# Reading substitutions in a minibinder against nitroreductase

The starting design is a 68-residue minibinder with three helices. It lays helix 3 across its target, a nitroreductase, with helices 1 and 2 and the C-terminal tail adding contacts around it.

Target sequence: MAVVDSPVGWVNKHIRNYIESDGAKGHEWRSGVYTLLLTTIGRKSGQPRRTALIYQPYGDAYVIVASYGGSPDHPAWYKNLEANPTVDVQVGADEFTATARTTSGDERAELWKLMNEVWPDYEGYQKKTDREIPVVVLDRV

Starting binder: HIDHAEAFDLLKKLYAKLAKAGYTEDQIDAKQFAFIEKRYGVKWEDLSEKDQSFFLYAMMQLADNYNN

In silico complex, binder last:
Amino acid sequence: MAVVDSPVGWVNKHIRNYIESDGAKGHEWRSGVYTLLLTTIGRKSGQPRRTALIYQPYGDAYVIVASYGGSPDHPAWYKNLEANPTVDVQVGADEFTATARTTSGDERAELWKLMNEVWPDYEGYQKKTDREIPVVVLDRV
Amino acid sequence: HIDHAEAFDLLKKLYAKLAKAGYTEDQIDAKQFAFIEKRYGVKWEDLSEKDQSFFLYAMMQLADNYNN
Repeated sequence: MAVVDSPVGWVNKHIRNYIESDGAKGHEWRSGVYTLLLTTIGRKSGQPRRTALIYQPYGDAYVIVASYGGSPDHPAWYKNLEANPTVDVQVGADEFTATARTTSGDERAELWKLMNEVWPDYEGYQKKTDREIPVVVLDRV
Repeated sequence: HIDHAEAFDLLKKLYAKLAKAGYTEDQIDAKQFAFIEKRYGVKWEDLSEKDQSFFLYAMMQLADNYNN
């Protein structure tokens, strides 16, 4: 089943370079900022969809944020993993299947702080919207 | 100083228009970068690393709209 890549050219190049180099290109995306590749099942199309996301490690798991720049709507990848929480992940050279879970309460609060350490703009995004921005853990299967 | 939350909203509106127009991905890239340079009166290479990082982040987030 073919994975549908981004229609934005430089984003597609980033993902391709990441895959072709086993993460040597693109894992550290900007100084001190790391990305992973997330593949979700499209909730409307049923096709696997891949995107690049800023992450932080959390034990053997990984944390990502569905900020969508503070938009009132969730990003598509979050809606996809709500419908089907079994996702494929690449972190650097490490490829695995994960179960995605949305955090709440004290766990969310802790991980929100962890993510703001790498991308402080998340605080500004949250102030912009009434939506509680989801903080998602990717647990290895 | 570039207000990243405001900039995201502007890019979201631009992307919605470009997606409806049927441009190729290279054309979308070119139009997004040109918009940024015109709107903020600055060449891409002269933006701070923080601002460049934000704009690339924004483009990654907006490209996700095709991941339904």

Every structure and effect described here is a computed prediction, and nothing has been measured.

On the binder's helix 3, L56, M59 and M60 gather around target W10, while Q61 and L62 rest against target Y68. Helix 1 reaches target Y68, D121 and K128. Each round makes substitutions in the parent, the best design so far.

## Round 1: L62I

Binder L62, in helix 3, lies against target Y68. What does L62I do?

The predicted effect is strongly positive, and this variant becomes the parent. I62 only grazes Y68, but the binder shifts, bringing its A5 against target Y125 and its K12 against Y68. The gain probably comes from this new seating.

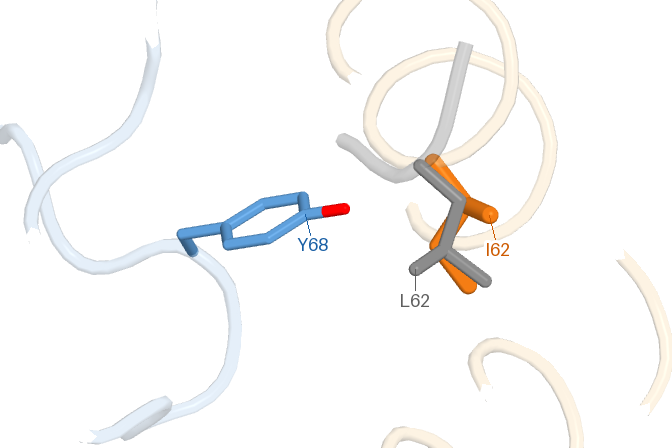
L62I beside target Y68, with the old side chain gray, the new one orange and the target blue. These views use one predicted model apiece and draw its polar contacts as dashes; a bond that most other predictions lack is treated as absent in the text.

## Round 2: Q61S

Binder Q61, in helix 3, hydrogen-bonds to the backbone of target A52. How does Q61S fare?

It is a far poorer predicted binder. S61 loses that bond and only brushes target Y68, suggesting that serine is too short to reach the backbone.

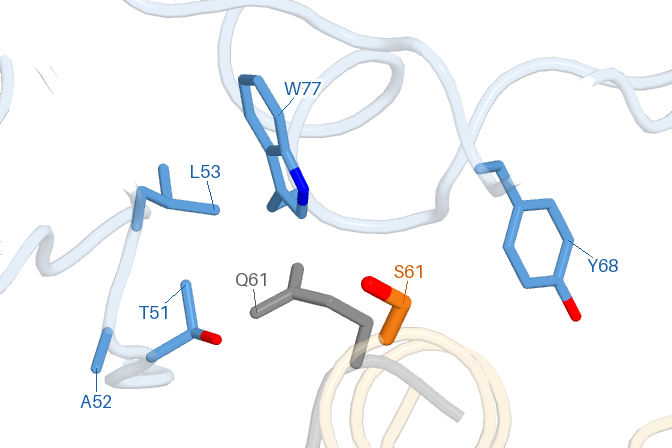
Q61S with target A52, Y68 and their neighbors.

## Round 3: N67Q

In the binder's tail, N67 hydrogen-bonds through its backbone to target R49. What follows from N67Q?

Predicted binding is essentially unchanged, so the parent stays. Q67 keeps only a faint contact with R49, which suggests that the bond matters little.

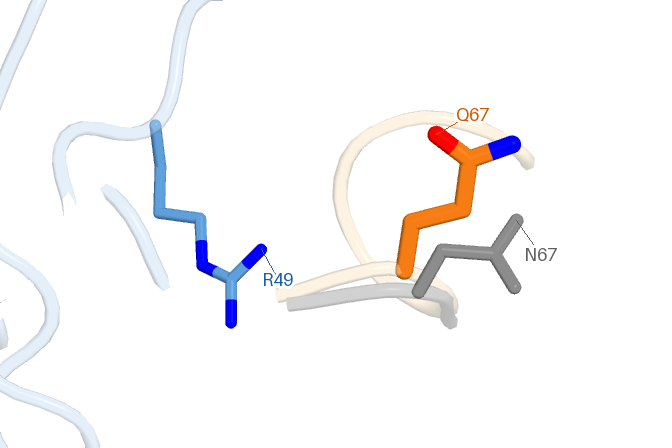
N67Q beside target R49.

## Round 4: D64T

Binder D64, in helix 3, touches and hydrogen-bonds to target T51. What is the effect of D64T?

It is expected to help, and is carried forward. T64 keeps both interactions, and binder M60 now meets target V11. A compact, uncharged side chain may suit this partly nonpolar spot better than a carboxylate.

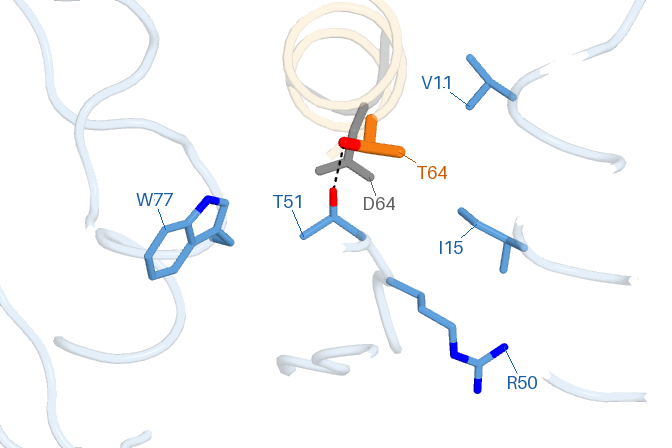
D64T among target V11, I15, T51 and W77.

## Round 5: N65F

Binder N65, just past helix 3, leans on target Y68 and hydrogen-bonds to both Y68 and the target's A76 backbone. How does N65F compare?

The predicted effect is negative. F65 sits against target Y68 and P75 but forms neither bond, and the added packing apparently cannot compensate.

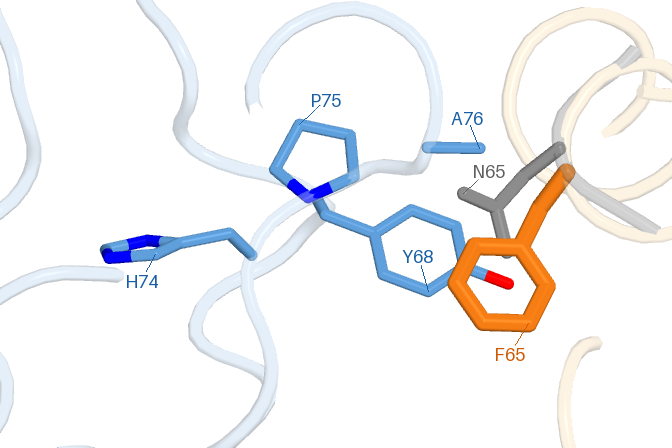
N65F with target Y68, P75 and A76.

## Round 6: H4M

In helix 1, binder H4 rests on target D121 and hydrogen-bonds to it. What happens with H4M?

This substitution is expected to hurt badly. M4 merely skims target D121 and Y125, likely depriving the aspartate of a useful polar partner.

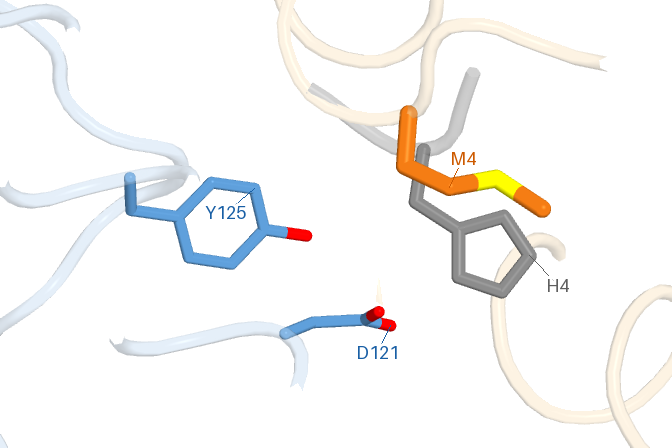
H4M near target D121 and Y125.

## Round 7: F8M

Binder F8, in helix 1, covers target Y68 and G69. How does F8M perform?

The result is a much poorer predicted binder. M8 reaches the same residues, but binder H4 and A5 lose packing against target D121 and Y125. A rigid ring may seat helix 1 better than a flexible chain does.

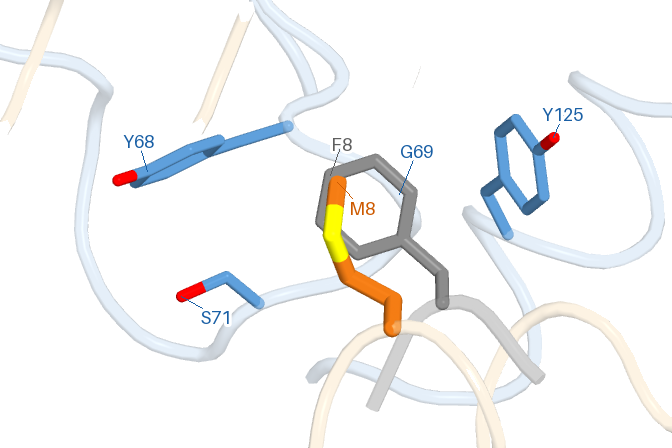
F8M with target Y68, G69 and Y125.

## Round 8: F33Q+L56F

Binder F33, in helix 2, grazes target W10, while binder L56, in helix 3, nestles against target W10 and W29. What does F33Q+L56F do?

Together they have a negative predicted effect. Q33 hydrogen-bonds to target S6, and F56 contacts target V4, P7 and W10 but leaves W29. Losing that tryptophan may be costly, though neither substitution can be blamed alone.

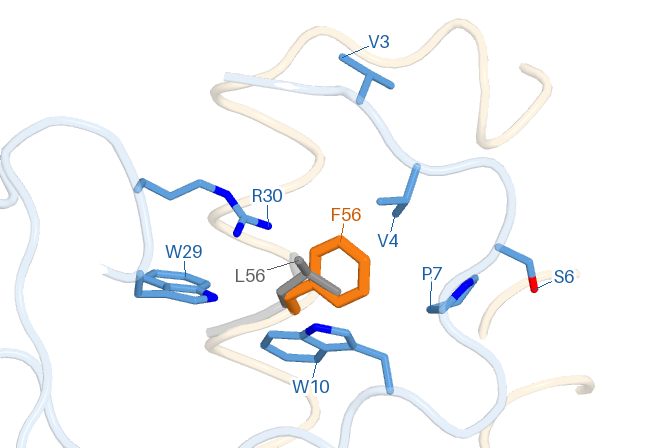
L56F among target V4, P7, W10 and W29.

## Round 9: Q52R

In the parent, Q52 of helix 3 has no lasting contact with the target. What comes of Q52R?

The predicted effect is neutral, and the parent is retained. R52 finds no steady partner either, which probably explains why the added charge makes little difference.

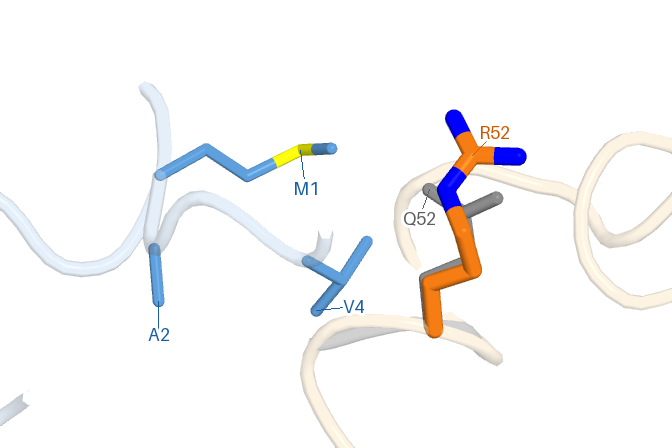
Q52R with target M1, A2 and V4.

## Round 10: D29K

Binder D29, in helix 2, hydrogen-bonds to the backbone of target W10. How does D29K fare?

Predicted binding hardly moves, so D29 stays. K29 lies against W10 instead, perhaps offsetting the lost bond with packing.

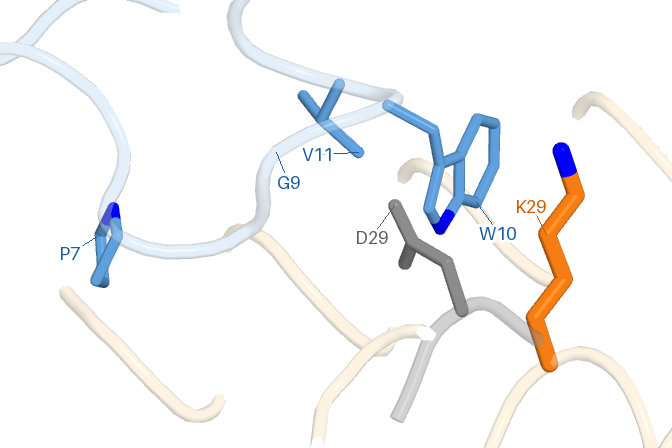
D29K beside target P7, G9, W10 and V11.

## Round 11: F8I+N65R

Binder F8 lies over target Y68 and G69, and binder N65 bonds to target Y68 and A76. What is the effect of F8I+N65R?

The pair is expected to hurt greatly. I8 retains only G69, while R65 touches Y68 without either hydrogen bond. Both plausibly loosen the hold around Y68, but their shares cannot be separated.

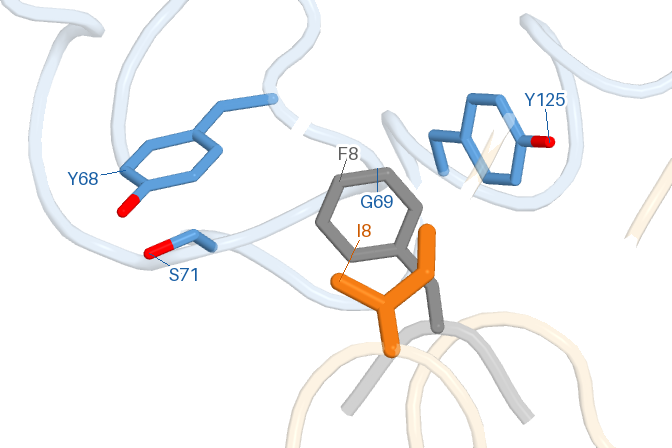
F8I with target Y68, G69 and Y125.

## Round 12: A5I+T64N

Binder A5, in helix 1, fits against target Y125 and K128, and binder T64 bonds to target T51. How does A5I+T64N compare?

Its predicted effect is strongly negative. I5 adds a contact with target G124 and N64 keeps the T51 bond, so the local contacts offer no clear explanation. Crowding at position 5 is possible, but neither substitution is tested alone.

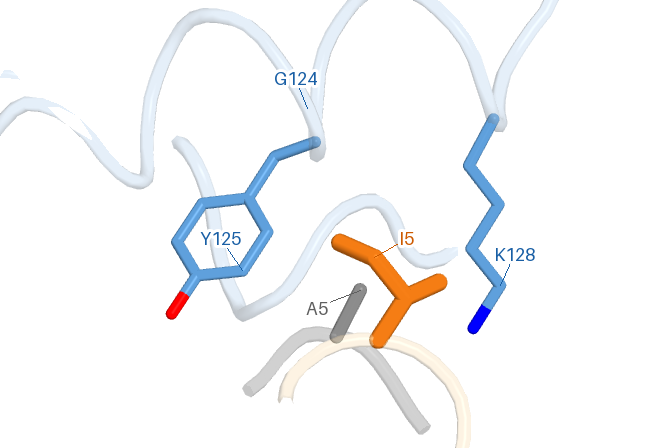
A5I beside target G124, Y125 and K128.

## Round 13: F54Y

Binder F54, in helix 3, lightly brushes target W119, D121 and Y125. What happens with F54Y?

It gives a poorer predicted binder, even though Y54 presses on W119 and D121 and hydrogen-bonds to Y125. These added contacts do not explain the loss.

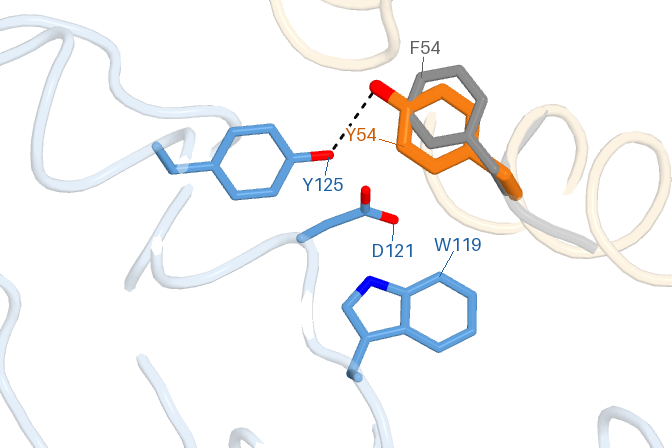
F54Y among target W119, D121 and Y125.

## Round 14: W44Q

Binder W44, in the loop before helix 3, makes no consistent target contact. What follows from W44Q?

The substitution is expected to hurt. Q44 also lacks a partner, yet binder E49 and S53 lose contacts around target W29 and R30. The tryptophan may support the start of helix 3 from within the binder.

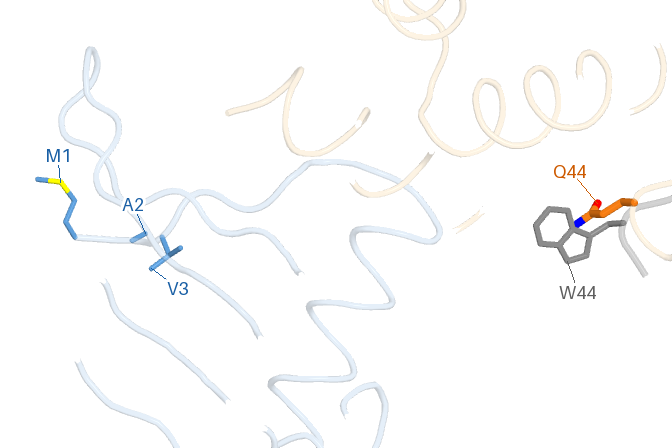
W44Q with target M1, A2 and V3.

## Round 15: K12N

Binder K12, in helix 1, lies along target Y68 and hydrogen-bonds to target S71. How does K12N perform?

It is a comparable predicted binder, and the parent stands. N12 still touches Y68 and now bonds to it in place of S71, apparently an even trade.

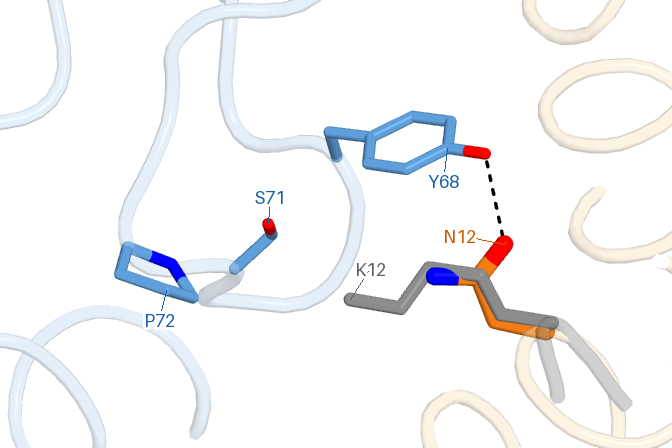
K12N near target Y68, S71 and P72.

## Round 16: F8Y

The ring of binder F8 sits on target Y68 and G69. What does F8Y do?

The predicted effect is negative. Y8 keeps both contacts and adds target Y125, but binder K12 loses its bond to target S71. The hydroxyl may disturb a site that phenylalanine fits closely.

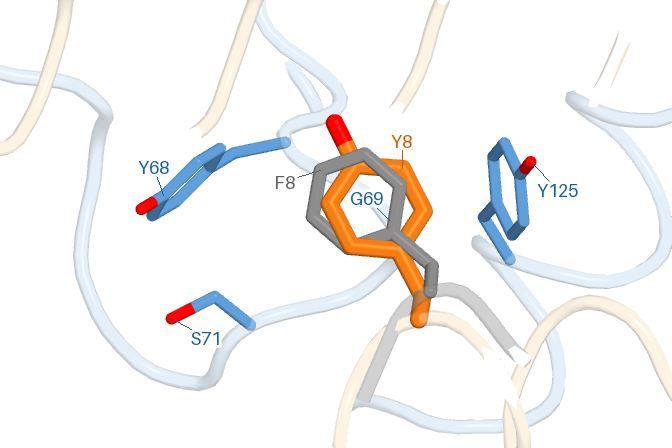
F8Y with target Y68, G69, S71 and Y125.

## Round 17: K13E+A30M

Neither binder K13, in helix 1, nor A30, in helix 2, holds a steady target contact. What comes of K13E+A30M?

This is a better predicted binder, and both substitutions are kept. Neither new residue engages the target steadily, but binder F33, Y66 and N68 gain contacts with target W10, R49 and S45, respectively. The benefit seems indirect and cannot be assigned to either substitution.

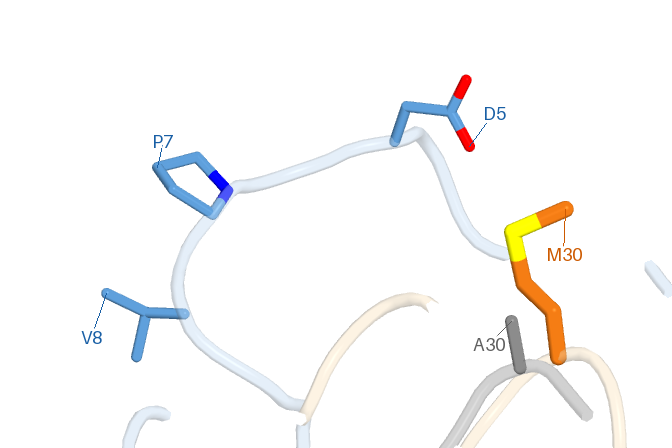
A30M with target D5, P7 and V8.

## The resulting design

The best design overall carries K13E+A30M+L62I+D64T. It is a far better predicted binder than the start, and its interface is modelled with confidence.

Final binder: HIDHAEAFDLLKELYAKLAKAGYTEDQIDMKQFAFIEKRYGVKWEDLSEKDQSFFLYAMMQIATNYNN

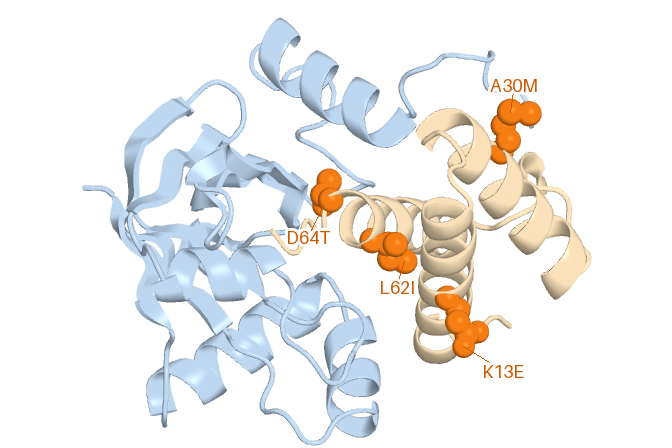
The final complex, with the target pale blue, the binder pale orange and the side chains from K13E+A30M+L62I+D64T as orange spheres.

## What this target wants from a binder

The predictions favor a nonpolar face on helix 3, with binder L56, Y57, M59 and M60 covering the region around target W10 and W29. Beside it, they favor neutral hydrogen-bonding side chains: glutamine at 61 for the target's A52 backbone, threonine at 64 for target T51, and asparagine at 65 for target Y68 and A76. Isoleucine is preferred to leucine at 62, probably for how it seats the binder.

On helix 1, they favor histidine at 4 for target D121 and phenylalanine at 8 over target Y68 and G69. Binder E13 and M30 are favored as a pair, and positions 12, 29, 52 and 67 tolerate the alternatives tried.

The predictions argue against shortening binder Q61, putting nonpolar residues at 4 or 65, replacing F8, or adding a hydroxyl to F54. They also favor keeping binder W44, although it has no steady contact with the target.